A leucine flanked by lysines and arginines marks the site that an 81-residue minibinder occupies on DNA-3-methyladenine glycosylase II, a DNA repair enzyme from Gammaproteobacteria. Every structure and binding outcome here is computed, and none comes from measurement.

Target sequence: MSKKIHEYLLASTLNVPGKLHDLITTNGAVFLKAQRSGDLALNLARVVAGQQLSTKAAESIWARVELMMCESATPLAKLFINKNAEMLRTTGLSRNKIRAIIEMVERFQAGYLSSEDLFKQDYESLTLAITSLWGFGVWSSDMVAISFFAQRDVWPDKDLAIRKGIARLSEGNLHQQQIILSACSPYRSYLARHIWRGLDKKYI

Starting binder: MKTLDEIIKSSDDMGEAINKLFKHLGVPGFFEFNDEGSSFIDFDNIDEDILDQFVAIYEAFGFADLIPDLREEYREAKARQ

The two are predicted to dock like this:
Amino acid sequence: MSKKIHEYLLASTLNVPGKLHDLITTNGAVFLKAQRSGDLALNLARVVAGQQLSTKAAESIWARVELMMCESATPLAKLFINKNAEMLRTTGLSRNKIRAIIEMVERFQAGYLSSEDLFKQDYESLTLAITSLWGFGVWSSDMVAISFFAQRDVWPDKDLAIRKGIARLSEGNLHQQQIILSACSPYRSYLARHIWRGLDKKYI
Amino acid sequence: MKTLDEIIKSSDDMGEAINKLFKHLGVPGFFEFNDEGSSFIDFDNIDEDILDQFVAIYEAFGFADLIPDLREEYREAKARQ
Repeated sequence: MSKKIHEYLLASTLNVPGKLHDLITTNGAVFLKAQRSGDLALNLARVVAGQQLSTKAAESIWARVELMMCESATPLAKLFINKNAEMLRTTGLSRNKIRAIIEMVERFQAGYLSSEDLFKQDYESLTLAITSLWGFGVWSSDMVAISFFAQRDVWPDKDLAIRKGIARLSEGNLHQQQIILSACSPYRSYLARHIWRGLDKKYI
Repeated sequence: MKTLDEIIKSSDDMGEAINKLFKHLGVPGFFEFNDEGSSFIDFDNIDEDILDQFVAIYEAFGFADLIPDLREEYREAKARQ
């Protein structure tokens, strides 16, 4: 599937002005893989931990949380409880992020939220479910829609790296942005992956 | 640096402090946060005075180990200009 989508994107962008086709060529195929055996609560917690932070700062906080779970042999759901809130602050998490994770874990424990049910949802229904969680918004939903659920046509326009990348590919021209997005539909999650990789590798 | 100290003291985490700094400076960039969004550091629009304020925030919130990476990205961005 991802190789066929890569071939589609190479063909659909061949005559798009600017660096887009070259970016896709240089990156090679990017992949989306549904995390059907993955831990959705853990992935949502990681996304919240990284809100408003650079990738490296987000990774640093999350590494501290993982260390805390490992050293105390305590899984996410037992660590993120109200009595641990002040201890959890030592990871660099804000009080609001800790609250968001605690309340999200409670929804999973009560059986109100399930990754199996969410895999059946389209983008709009998934977004409604995730944004019903206190402290989770459209950006958080878009991150898991791409990285956990592997939805193919998500355009995460609240992601600032994506905003920078699309602006660079279009040289700031809004009409050119629409040409790029149209050429990559219905595979805009793959466009997002190409942009993130291009920024990380300094290709754009 | 009274304003930077006030920003650090009033902020619950590093993201909040950085957001307040950009609002105070009026500098547009990919450090502009929404309520739950991401950040992306755009070093093209940062000078050394702003970088030093980021360094102070990183130290205050326990991210001193990331400062060498922050400075390296700044140097790389300026070398490309």

That leucine is target L160, and binder F30 and F40 both rest against it. Binder D12, D13, D42, D44 and D69 pair with positive charges around the site, while F63 and L66 of the binder's fourth helix lie along a target helix. This design is the first reference. Each variant is built from the current reference and replaces it only if predicted to bind better.

With D35I and D69E, predicted binding weakens sharply. Binder D35, in a loop, has no steady partner, whereas D69 forms a salt bridge with target K56. One mutation trades a charge for a branched hydrocarbon and the other lengthens an acid. The variant cannot be placed reliably on the target, so the cause remains open.

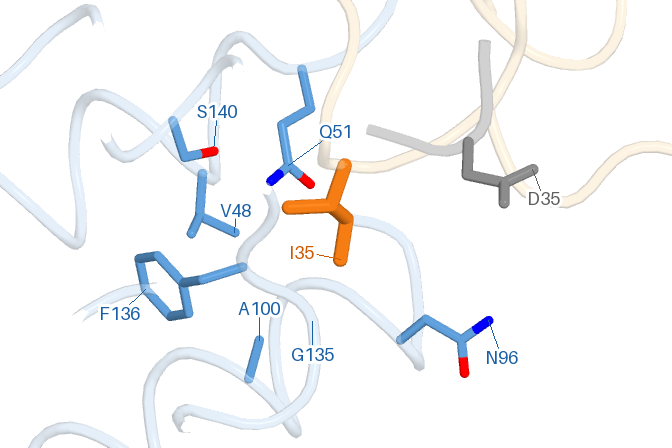
D35I is overlaid on the earlier pose near target Q51, F136 and S140, with the old side chain gray, the new one orange and target residues blue. Here and below, any dashes link polar atoms that lie close in one sampled model; some don't hold up in repeat predictions, and the text doesn't count them.

The expected consequence of E32F and L66E is much weaker binding. Binder loop residue E32 has no lasting contact, but L66 leans on target K56 and A57. A carboxylate may be a poor substitute for that nonpolar contact, even beside a lysine, though no dependable complex emerges to test the idea.

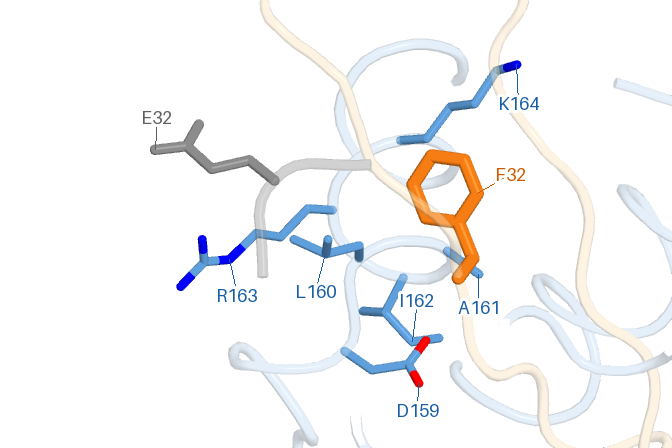
E32F is overlaid on the earlier pose beside target D159, L160 and R163.

S38E with D44N greatly weakens modelled binding. In the reference loop, S38 hydrogen-bonds to the backbone of target L160 and D44 pairs with target R168. Glutamate cannot donate a hydrogen bond as serine does, and asparagine cannot form a salt bridge. Either loss could matter, and the variant's position is uncertain.

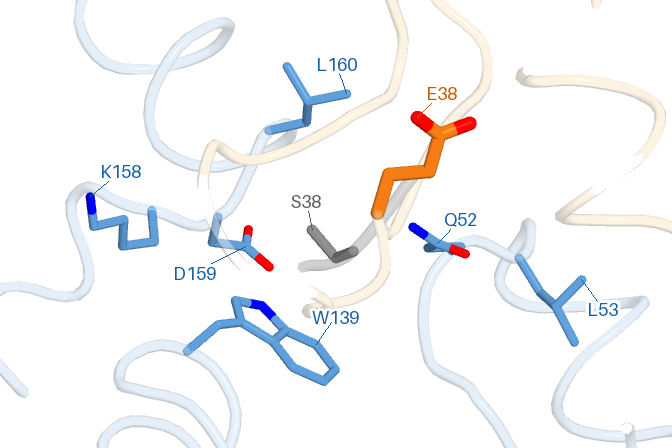
S38E is shown with target K158, D159 and L160.

For S38K and D69Q, predicted affinity is severely compromised. Lysine puts a long, positive side chain where binder S38 meets the backbone of target L160, and glutamine removes the charge that pairs with target K56. Both plausibly suit a basic surface less well, but the model settles on no convincing arrangement.

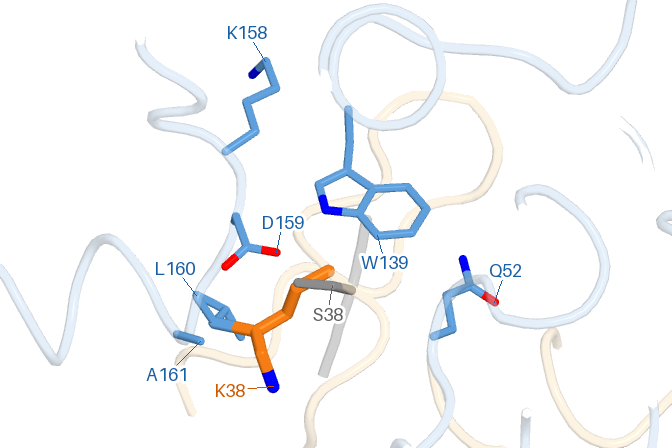
S38K is shown with target Q52, W139, K158 and L160.

With N34A, G37K and L66F, computed binding falls steeply. Binder N34 has no regular partner, G37 shares a backbone hydrogen bond with target Q52, and L66 touches target K56 and A57. Replacing glycine may restrict the loop, and an aromatic ring may crowd the helix contact. Without a reliable pose, both remain conjecture.

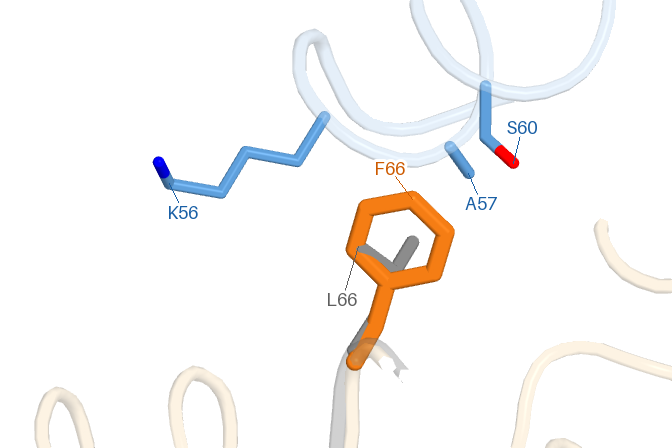
L66F is overlaid on the earlier pose against target K56, A57 and S60.

The predicted consequence of G62Y, F63H and D69N is greatly weakened binding. The backbone of binder G62 hydrogen-bonds to target R64, and binder F63 covers target A57, S60, I61 and R64. The mutations add bulk to the turn, make the ring smaller and more polar, and neutralize the partner of target K56. The complex is too uncertain to apportion blame.

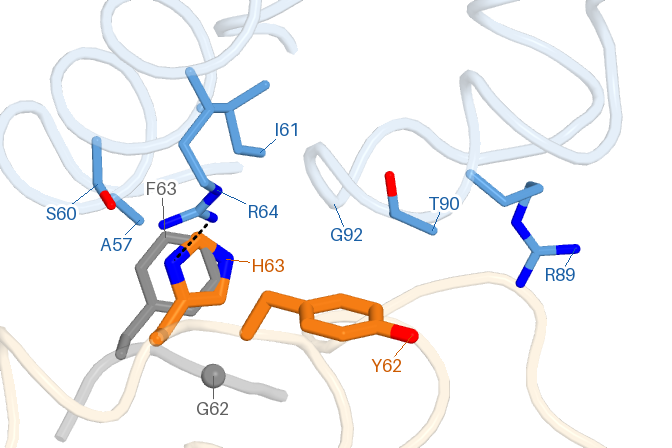
F63H and G62Y are shown with target S60, I61 and R64.

Together, M14L, F30Y and E36Q strengthen predicted binding to the target. In the binder's second helix, L14 settles against target L53, which methionine only grazes. Binder Q36 turns a glancing loop contact into a hydrogen bond with the backbone of target K158, plausibly because an amide supplies the donor that glutamate lacks. Binder Y30 gives up the contact with target L160, while its neighbour F31 gains one with target Q52.

No mutation can take sole credit, and all three enter the new reference. In this complex, binder D35 nestles against target G137 through S140 and binder E76 pairs with target K202, while binder G37 and D69 keep only faint contacts.

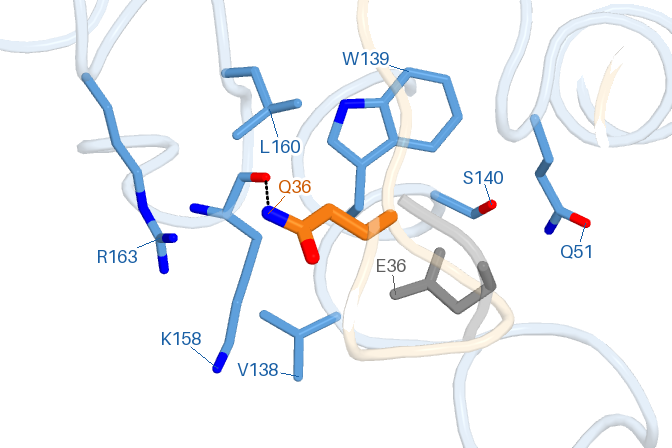
E36Q is shown with target W139, K158 and L160.

For F43E, F63Y and D65E, expected affinity is badly compromised. Binder loop residue F43 has no steady target contact, so a charge there may disturb the binder's own packing. Tyrosine adds a hydroxyl to the ring lying on target S60, I61 and R64, and glutamate lengthens a fourth-helix acid that only brushes R64. No trustworthy pose separates these effects.

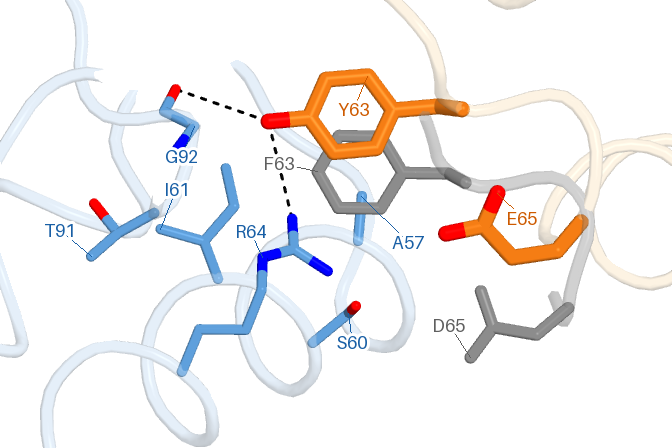
F63Y and D65E are shown with target S60, I61 and R64.

With L14P, Q36E and F40L, modelled binding weakens greatly. Proline may distort the binder helix facing target L53, glutamate removes the donor to the backbone of target K158, and leucine offers target A161 and K164 less surface than phenylalanine. These are inferences from the reference, since the variant finds no clear placement.

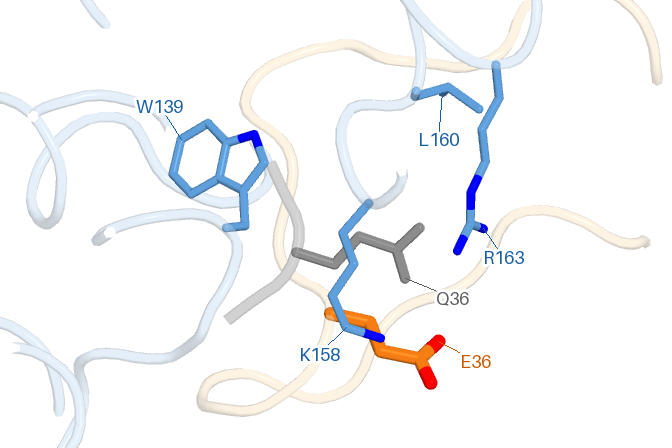
Q36E is shown with target W139, K158 and R163.

The computed consequence of D35F, Y58F and D69E is much weaker binding. Binder D35 hydrogen-bonds to target Q51 and S140 and to the target backbone from G137 through S140, a network that a phenyl ring cannot join. Binder Y58, in the third helix, and D69 only skim target S54 and K56. D35F is the likeliest culprit, although the complex is unresolved.

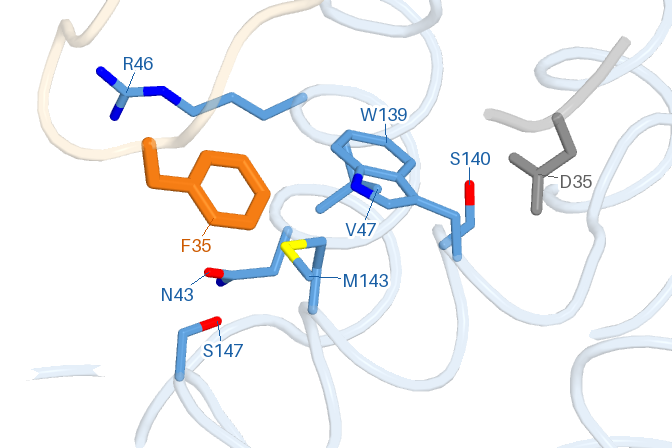
D35F is overlaid on the earlier pose near target W139, S140 and M143.

G37V with R80D sharply weakens predicted binding. Binder V37 packs against target K158 and L160, which glycine scarcely reaches, and binder S39 gains a hydrogen bond to the backbone of target Q52. At the end of the fourth helix, R80D removes a positive charge near target R168. These apparently helpful changes do not explain the loss; the loop may need glycine's flexibility.

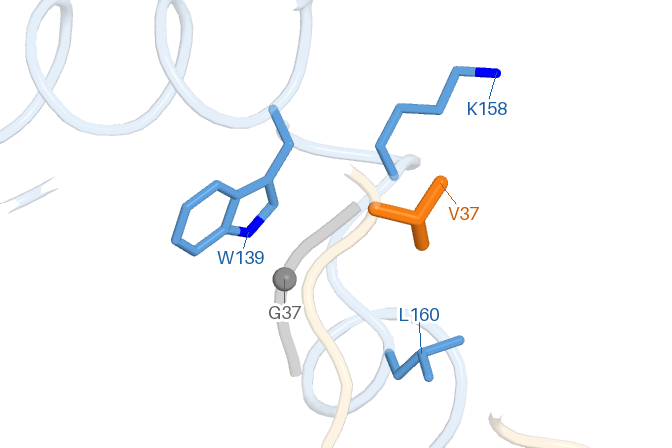
G37V is shown with target W139, K158 and L160, with the old binder overlaid on the new pose.

For F43E and F63Y, predicted affinity is again severely compromised, so this pair is damaging even without D65E. A charge at binder position 43 could unsettle the fold, or the tyrosine hydroxyl could fit poorly against target S60, I61 and R64. No credible complex distinguishes the two.

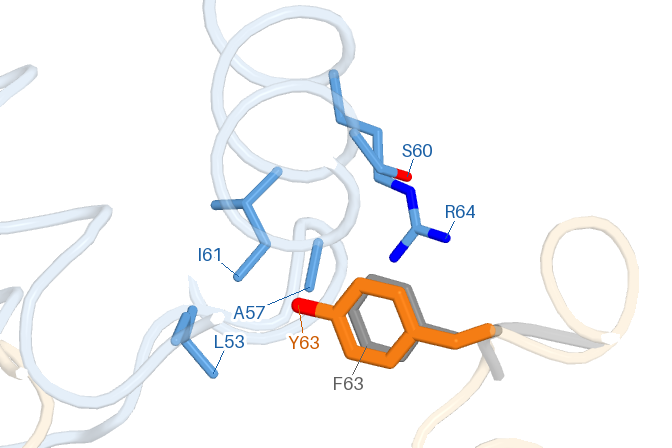
F63Y is overlaid on the earlier pose against target S60, I61 and R64.

With F31L and F63L, expected binding drops steeply. Binder F31 lies on target Q52 and L160, and binder F63 on target S60, I61 and R64, but each leucine makes only marginal contact. Binder G37 and S39 gain contacts with target Q52 without making up the difference. At least one position appears to need a broad ring as well as hydrophobicity.

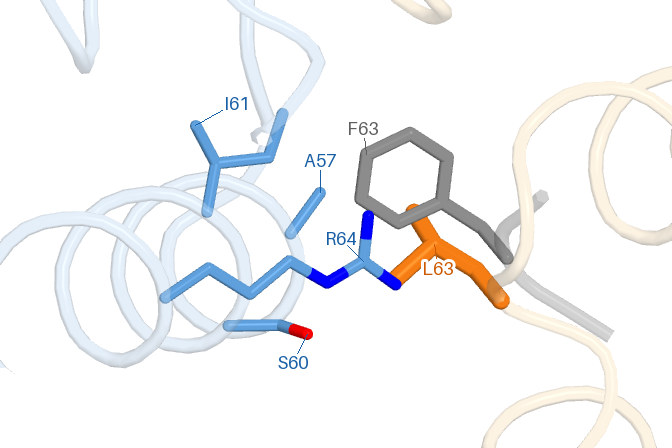
F63L is shown with target A57, S60, I61 and R64.

The modelled consequence of D35A and E76A is greatly weakened binding. Alanine at binder position 35 loses the whole hydrogen-bond network, and alanine at 76, in the fourth helix, loses the salt bridge to target K202. The network is probably the larger loss, though neither mutation is tested alone.

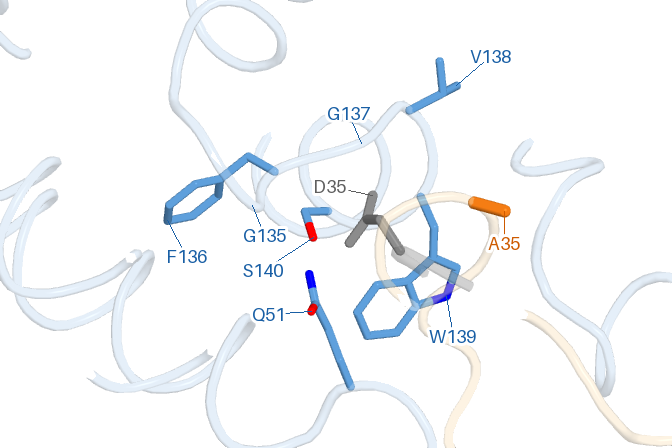
D35A is shown with target Q51 and G137 through S140.

D12G, G29S and F40A strongly weaken predicted binding to the target. Binder loop residue D12 bridges target R89 and R95 and rests on S94, whereas glycine hardly engages that patch. F40A removes the ring from target A161 and K164, and G29S loses a faint contact with target L160. Binder F31 also leaves L160. The missing acid and ring plausibly account for most of the damage.

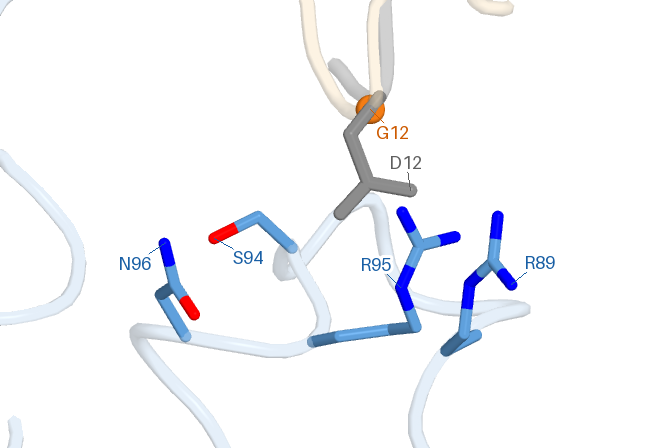
D12G is shown with target R89, S94 and R95.

For F33Y, Y58D and R80E, computed affinity is heavily compromised. Binder F33 only grazes target Q52 and K158, binder Y58 brushes target S54, and R80E should relieve repulsion from target R168. The contacts offer no explanation and the pose is unreliable; an aspartate in the third helix may destabilize the binder itself.

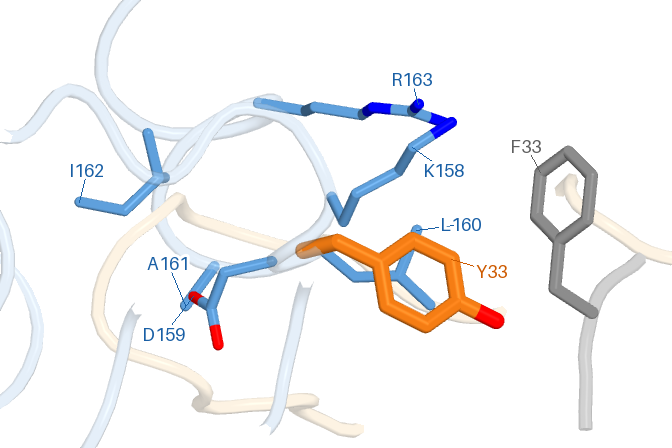
F33Y is overlaid on the earlier pose near target K158, L160 and R163.

With I18T and D65E, predicted binding improves greatly. Where binder D65 scarcely reaches target R64, E65 forms a salt bridge with it and a hydrogen bond with target S60. One extra methylene plausibly provides the reach. Elsewhere, binder G37 and S38 gain hydrogen bonds to the backbones of target L160 and A161, respectively.

Binder position 18, in the second helix, has no steady target contact before or after, though an indirect contribution is possible. The earlier loss with D65E probably reflects its companions, F43E and F63Y. Both I18T and D65E pass into the reference.

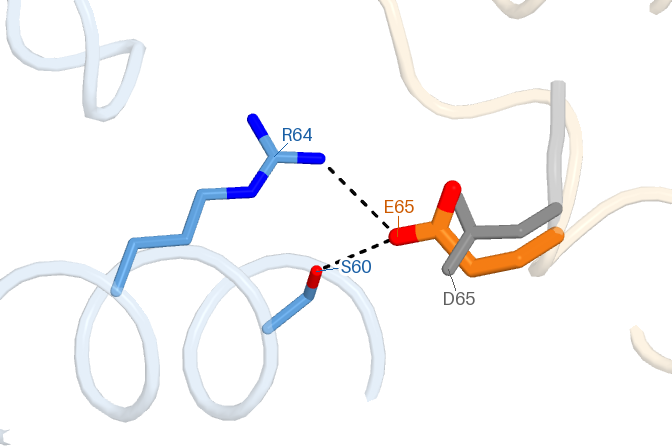
D65E is shown with target S60 and R64.

The expected consequence of E32A and R80Y is much weaker binding. In this reference, binder E32 forms a salt bridge with target R163, which alanine cannot keep. Binder Y80 exchanges the repulsion near target R168 for packing on target K202, but the whole binder shifts. It gains contacts with target Q52, L53 and K56, while its D35 loses target Q51 and G137. This suggests that new contacts do not repay a disturbed D35 network.

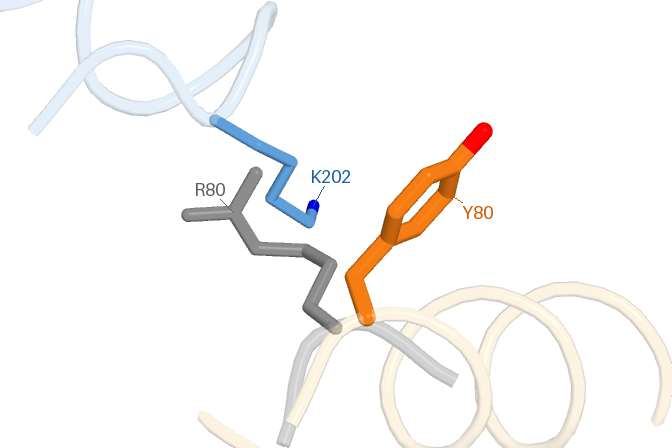
R80Y is shown with target K202, with the old binder overlaid on the new pose.

The best design overall carries M14L, I18T, F30Y, E36Q and D65E. It is predicted to bind far better than the starting binder, and its interface is modelled with confidence.

Final binder: MKTLDEIIKSSDDLGEATNKLFKHLGVPGYFEFNDQGSSFIDFDNIDEDILDQFVAIYEAFGFAELIPDLREEYREAKARQ

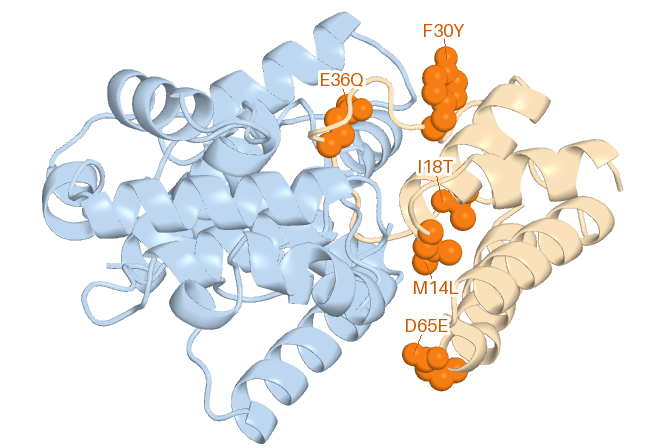
The final complex is shown with the target pale blue, the binder pale orange and the side chains that differ from the start as orange spheres.

The predictions favor an acidic binder whose carboxylates reach particular partners. Binder D12 and D13 meet target R89, R95 and K97, while binder E32, D42 and D44 meet target R163, K164 and R168. Along the binder's fourth helix, E65, D69 and E76 pair with target R64, K56 and K202. In the central loop, the preferred arrangement is aspartate at 35 against the target backbone from G137 through S140, followed by an amide at 36, glycine at 37 and serine at 38.

For packing, the models prefer phenylalanine at binder positions 31, 40 and 63 and leucine at 14 and 66. They disfavor variants that shrink those rings, strip the paired acids, enlarge residues 37 and 38, or put charges in place of binder F43, Y58 or L66. Because every variant combines mutations, these preferences are inferred from contacts and outcomes together.